# Shaping a nanobody against a Bacillales thioredoxin family protein

The nanobody covers a patch of loops and helices on its target, a thioredoxin family protein from Bacillales. Acidic and basic side chains share this surface with a few nonpolar ones. All structures and binding effects described here come from computation, and none has been measured.

Target sequence: MGSAKSSASSLISLDSQKFEKYIKEKENIWVYIGRPTCDECDRFSPVLKEVLKENNKQIYYYNTDKARKENEQEMVNQLNKLGVKTVPTMINFKNGKVINTVVGYQDKVSLEKLLKD

Starting nanobody: DVQLVESGGGLVQAGGSLRVSCAASGRTSSIFAIGWFRQAPGKEREFVAAIIWRSGDTYYADSVKGRFTISRDSAKNTVYLQMNSLKPEDTAVYYCAAIGSRKIGLLSNEKYYNYWGQGTQVTVSS

Backbone model:
Amino acid sequence: MGSAKSSASSLISLDSQKFEKYIKEKENIWVYIGRPTCDECDRFSPVLKEVLKENNKQIYYYNTDKARKENEQEMVNQLNKLGVKTVPTMINFKNGKVINTVVGYQDKVSLEKLLKD
Amino acid sequence: DVQLVESGGGLVQAGGSLRVSCAASGRTSSIFAIGWFRQAPGKEREFVAAIIWRSGDTYYADSVKGRFTISRDSAKNTVYLQMNSLKPEDTAVYYCAAIGSRKIGLLSNEKYYNYWGQGTQVTVSS
């Protein structure tokens, strides 16, 4: 198998159906909720990717521009259930439950603290 | 804040065409999307079309698909609604509206729109 370091994405794309499935299956995951059509997300995403790459970590990415194109109502319903009103937002799930919600831009130091085991 | 001004409304014959414009000013960097809504006399305001400010992606109500085109001129901070094959049922006041840059919401639901223009009248005669 090739090296994850050179070819792996630190952000793994997650659509609405898989998002709901992983919550039902009680996965232990971080999900970044964002979109490239948001200026704050454009400032945040490179910092998040750098921290993830430096720590050899991957998290899921729920791109709301893509989710909207697929099913706008499903996207809004799911995010309303999670209390997510703005982007960027990160959510940590443990056993299918939200244990941390982080709203807005986070710098490198904050991200390193958040993403520790 | 964002300010929106519609223009280009008027009287047109059925089967004709008309273009309405929405000029955005103020903190236009805070715009996620621009939408057009319309309200006919005695009816609720309804969604017509929307455009995502940065990507140019477009969305349409079923009643106008194939007849109306929403577009953007980023150099002028202006959104257009080109209305072709007009019907008397298209007669309404047309409003442009905007959703803020960090917000999540339905493009088709007016409750998610933060900024509103004053409207422009479009009248389609039979």

Numbering runs sequentially along each chain, without an antibody scheme. Replacements are always in the binder, and each mutant is compared with the parent sequence, the best design so far.

## CDR1 and CDR2 at the charged surface

Binder Phe32 rests against target Arg35, Thr37 and Arg68. In CDR2, Ser55 grazes target Thr37, Asp57 forms a salt bridge with Lys69, and Tyr59 meets Arg68. What do F32I, S55A, D57L and Y59S do together?

Prediction: The calculation strongly disfavors them and finds no reliable binding arrangement. Losing two rings and a charge pair may contribute, though no single replacement can be blamed.

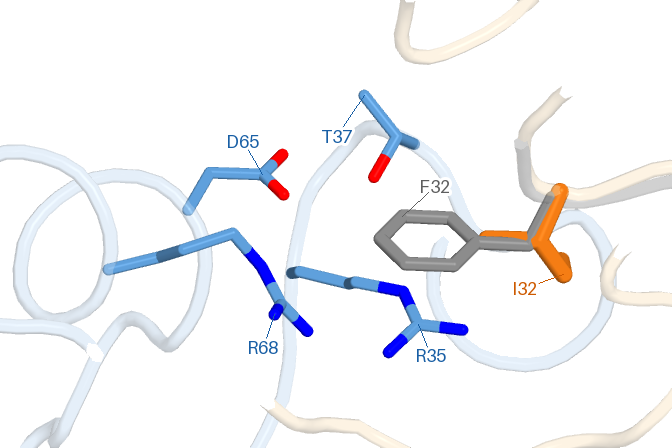
F32I laid onto the parent's pose near target Arg35, Thr37 and Arg68, with the old side chain gray, the new one orange and target residues blue. In every panel, a dashed line is a polar contact in that particular model; only those that persist from model to model count as bonds in the text.

Binder Arg54 forms salt bridges with target Asp39 and Asp42, touches Thr37 and hydrogen-bonds to the Pro36 backbone. What if R54K is paired with Y59H, changing the ring beside target Arg68?

Prediction: The pair is predicted to be harmless, without gain, so the parent sequence stays. Lys54 loses the backbone bond but keeps both salt bridges, suggesting that a flexible positive side chain suffices. His59 makes no lasting contact.

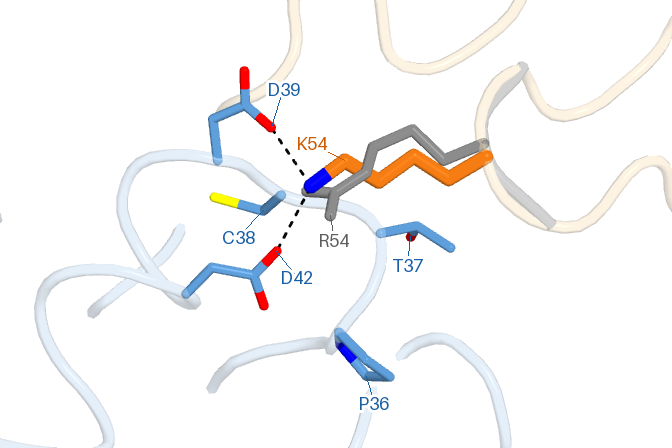
R54K beside target Pro36, Thr37, Asp39 and Asp42.

## CDR3 and its neighboring loops

Binder Ile52 touches target Thr37, while Leu106 lies along the target's Glu72, Gln73 and Val76. How do I52V and L106Y fare alongside F32I and Y59W, which alter two contacts with target Arg68?

Prediction: Affinity is expected to fall sharply. The binder cannot be placed with confidence, so contacts do not reveal the cause.

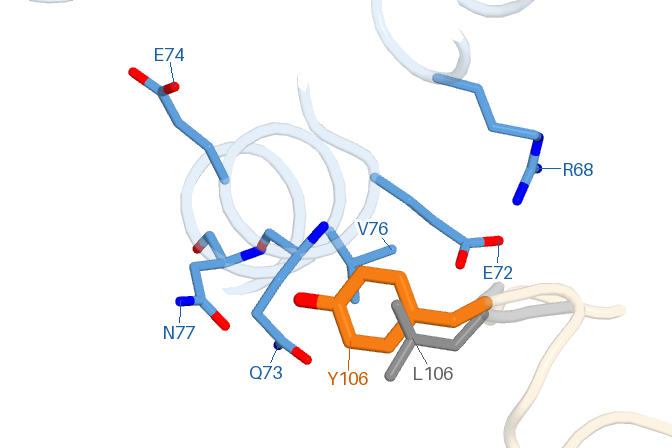
L106Y laid onto the parent's pose near target Glu72, Gln73 and Val76.

Binder Arg102 pairs with target Glu40 and hydrogen-bonds to Thr86 and the Val87 backbone. Binder Ile104 nestles among target Leu79, Lys85, Thr86 and Val87. What follows from R102L with I104M?

Prediction: The predicted effect is strongly negative, with no dependable complex. Leucine's side chain cannot hydrogen-bond, and methionine may fit less well than branched isoleucine; either could matter.

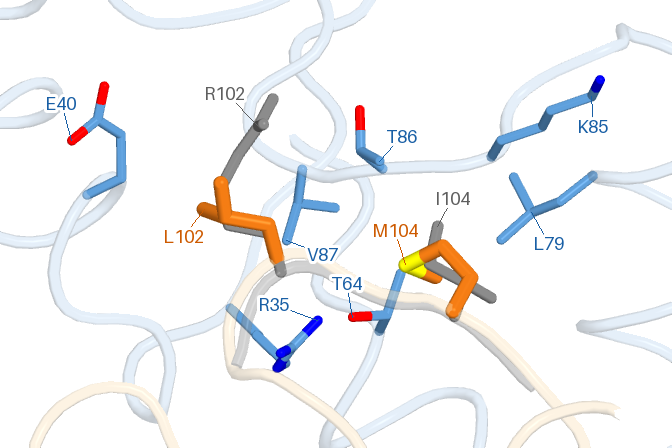
R102L and I104M among target Glu40, Leu79, Lys85, Thr86 and Val87.

Binder Leu107 touches target Arg68 and Glu72, bonding to the latter through its backbone. What happens when L107H joins R54H, at the position bridging target Asp39 and Asp42?

Prediction: This mutant is predicted to be very harmful, and its placement is uncertain. Histidine is mostly uncharged at neutral pH and may not sustain the salt bridges, though L107H could also contribute.

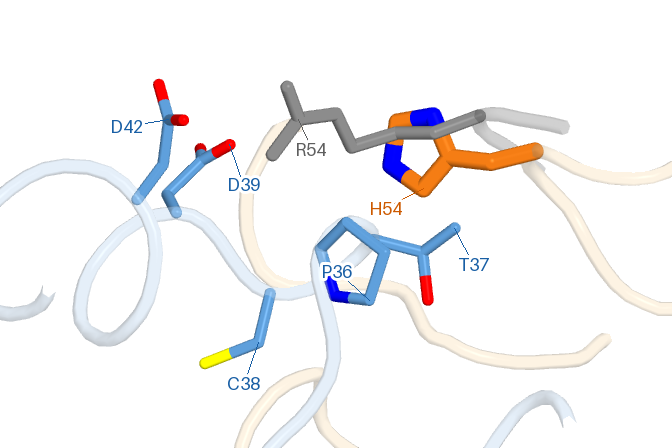
R54H near target Thr37, Asp39 and Asp42.

Consider again binder Arg102, paired with target Glu40, and Leu106, against the target's helix. What do two small amides, R102N and L106N, bring?

Prediction: The calculation favors the pair, which enters the parent sequence. Asn102 gives up the salt bridge but retains contact with target Thr86 and the backbone-to-backbone bond with Val87. Asn106 gains a hydrogen bond to target Gln73. The charge at 102 appears dispensable, although the credit cannot be divided.

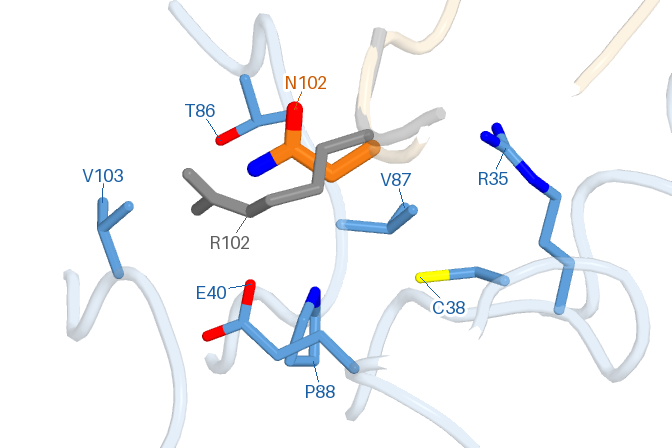
R102N with target Glu40, Thr86 and Val87.

## Around target Thr37 and Arg68

Binder Phe32 and Ile52 both lean on target Thr37. What is the effect of F32H with I52Y?

Prediction: They are expected to reduce affinity greatly, and no convincing pose emerges. Tyrosine may be too bulky at 52, but this pair alone cannot show that.

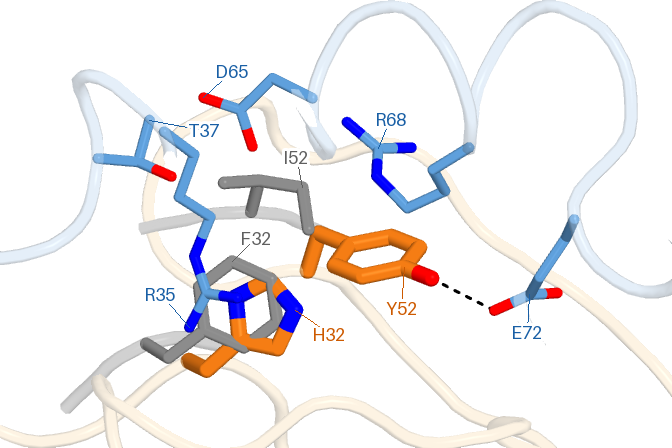
F32H and I52Y around target Arg35, Thr37 and Arg68.

The backbone of binder Gly105 hydrogen-bonds to target Arg68. How does G105F fare with F32G, I52K and S55N, all at positions bordering target Thr37?

Prediction: The set is heavily disfavored by the calculation, leaving the complex unresolved. Removing one ring and adding another at a glycine could disturb both packing and loop shape.

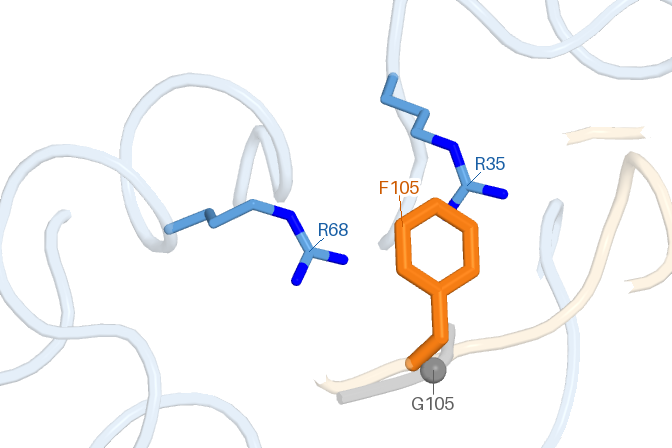
G105F beside target Arg35 and Arg68.

Binder Leu107 still contacts target Arg68 and Glu72. Does L107I, which shifts a side-chain branch, make a difference?

Prediction: It is predicted to be helpful and is carried forward. Ile107 keeps its interactions with Glu72, while it and binder Phe32 leave Arg68. Binder Tyr112 now hydrogen-bonds to that arginine, and Asn102 gains a bond to the target's Val87 backbone. The benefit may therefore come from neighbors settling differently.

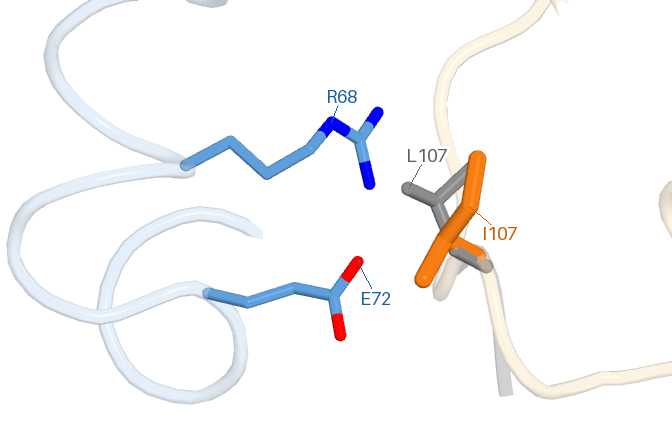
L107I next to target Arg68 and Glu72.

Binder Ile52 remains against target Thr37. What does I52Y do alone?

Prediction: Its predicted effect is severely negative, with no trustworthy pose. The site probably lacks room for a large ring, which could account for the earlier result with F32H.

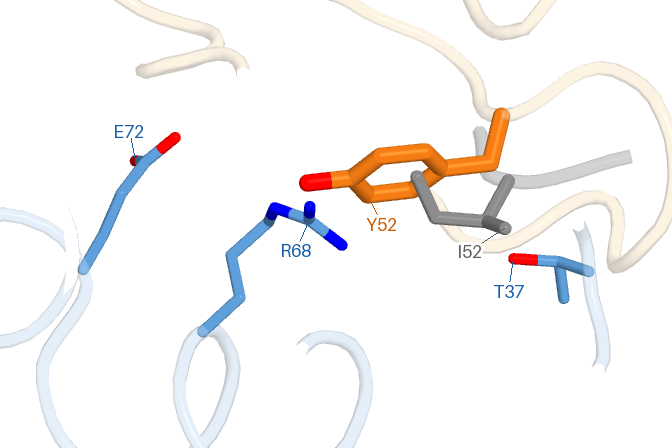
I52Y with target Thr37, Arg68 and Glu72.

The ring of binder Tyr59 lies against target Arg68. What about Y59N?

Prediction: It is expected to reduce affinity. Asn59 only brushes target Glu72, and binder Asp57, Ile107 and Tyr112 each lose an interaction. Since histidine was tolerated earlier, a ring here may help support its neighbors.

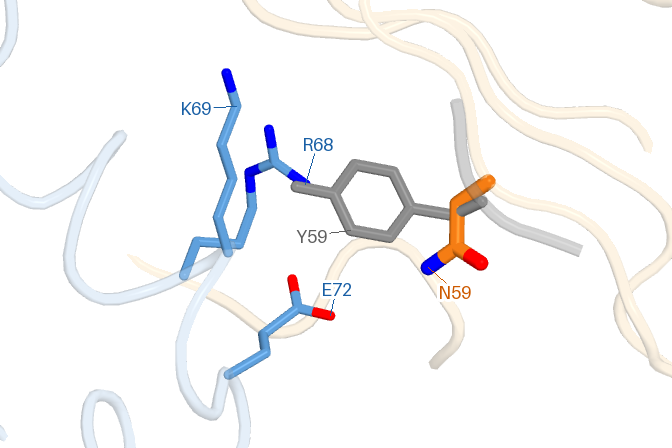
Y59N near target Arg68, Lys69 and Glu72.

## Across the three binding loops

Binder Ser29 and Ser30 skim target Asp39, Phe32 meets target Arg35 and Thr37, and Ile104 sits against target Leu79 and the Val84 to Val87 loop. What comes of S29E, S30R, F32Y and I104W?

Prediction: The combination is predicted to be highly harmful, with no clear binding mode. Tryptophan may overfill its site, and glutamate may repel Asp39, but neither is tested alone.

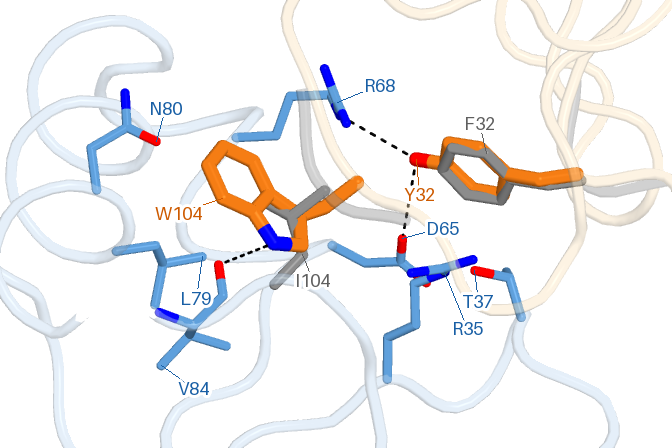
I104W and F32Y with target Arg35, Thr37, Leu79 and Val84.

Binder Ser101 and Gly105 bond through their backbones to target Arg35 and Arg68, respectively, while Ser30 and Ser55 lightly touch target Asp39 and Thr37. How do S30N, S55R, S101D and G105P fare?

Prediction: The calculation strongly disfavors them and cannot settle on a pose. Proline might distort CDR3, and Arg55 might repel target Arg68.

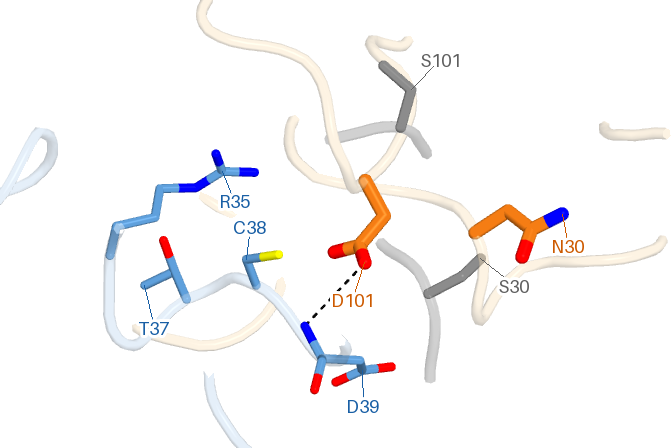
S101D and S30N near target Arg35, Thr37 and Asp39.

Binder Phe32 and Ser101 contact target Arg35, Ser55 grazes target Thr37, and Asn106 bonds to target Gln73. What results from F32H, S55D, S101N and N106L?

Prediction: Together they are expected to enhance affinity, and all enter the parent sequence. His32 hydrogen-bonds to Arg35. Asp55 forms a salt bridge with target Arg68 despite the nearby target Asp65, and binder Asp57 switches from Lys69 to that same arginine. Leu106 regains target Val76, while Asn101 only skims target Thr86. Better pairing with the two arginines is a plausible reason, though no replacement is isolated.

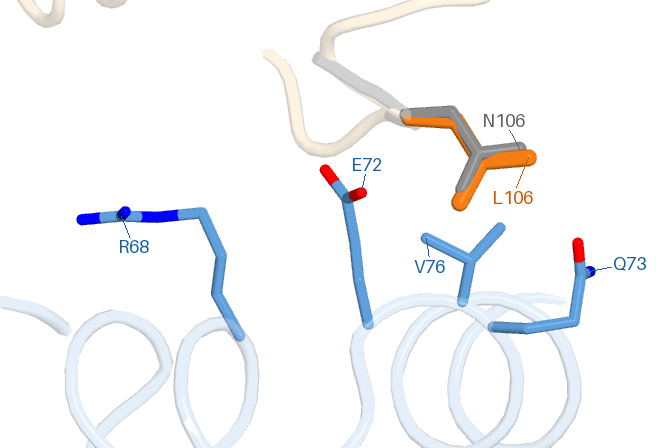
N106L against target Glu72, Gln73 and Val76.

Binder Ser29 now touches target Asp39, and Arg54 bridges target Asp39 and Asp42. What if S29Y and R54N accompany N101L, near target Thr86, and L106H, on the target's helix?

Prediction: A large negative effect is predicted, with no credible pose, so the parent sequence stands. Loss of the positive charge at 54 is a possible cause, consistent with the lysine and histidine mutants.

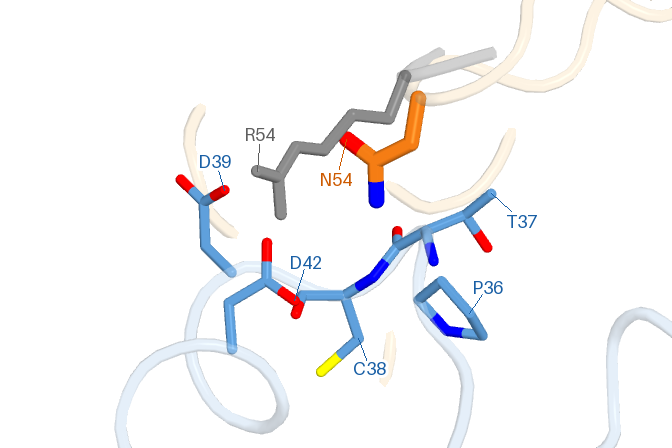
R54N laid onto the parent's pose near target Asp39 and Asp42.

## The whole interface

The best design carries F32H, S55D, S101N, R102N and L107I. The calculation strongly favors it over the start and models its interface confidently.

Final sequence: DVQLVESGGGLVQAGGSLRVSCAASGRTSSIHAIGWFRQAPGKEREFVAAIIWRDGDTYYADSVKGRFTISRDSAKNTVYLQMNSLKPEDTAVYYCAAIGNNKIGLISNEKYYNYWGQGTQVTVSS

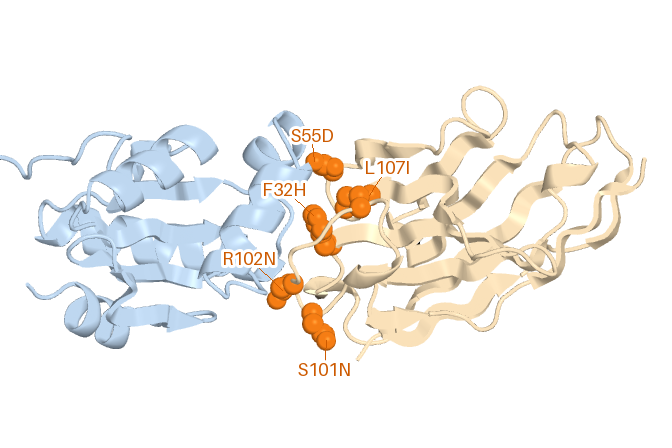
The final complex, with the target pale blue, the binder pale orange and side chains that differ from the start as orange spheres.

The predictions favor matching this target's charges: a positive side chain at binder position 54 for target Asp39 and Asp42, and aspartates at 55 and 57 for target Arg68. Around these, they favor histidine at 32 facing target Arg35, isoleucine at 52 against target Thr37, and a ring at 59.

In CDR3, the favored design joins the backbones of Asn102 and Ile104 to target Val87 and Lys85. Aliphatic side chains at binder positions 104, 106 and 107 cover the target's loop and helix, although asparagine is also accommodated at 106.

The clearest replacements to avoid are I52Y and Y59N, each predicted to be harmful alone. Removing the charge at 54, enlarging Ile104 or replacing Gly105 also looks risky, but that evidence comes only from mutants with several changes.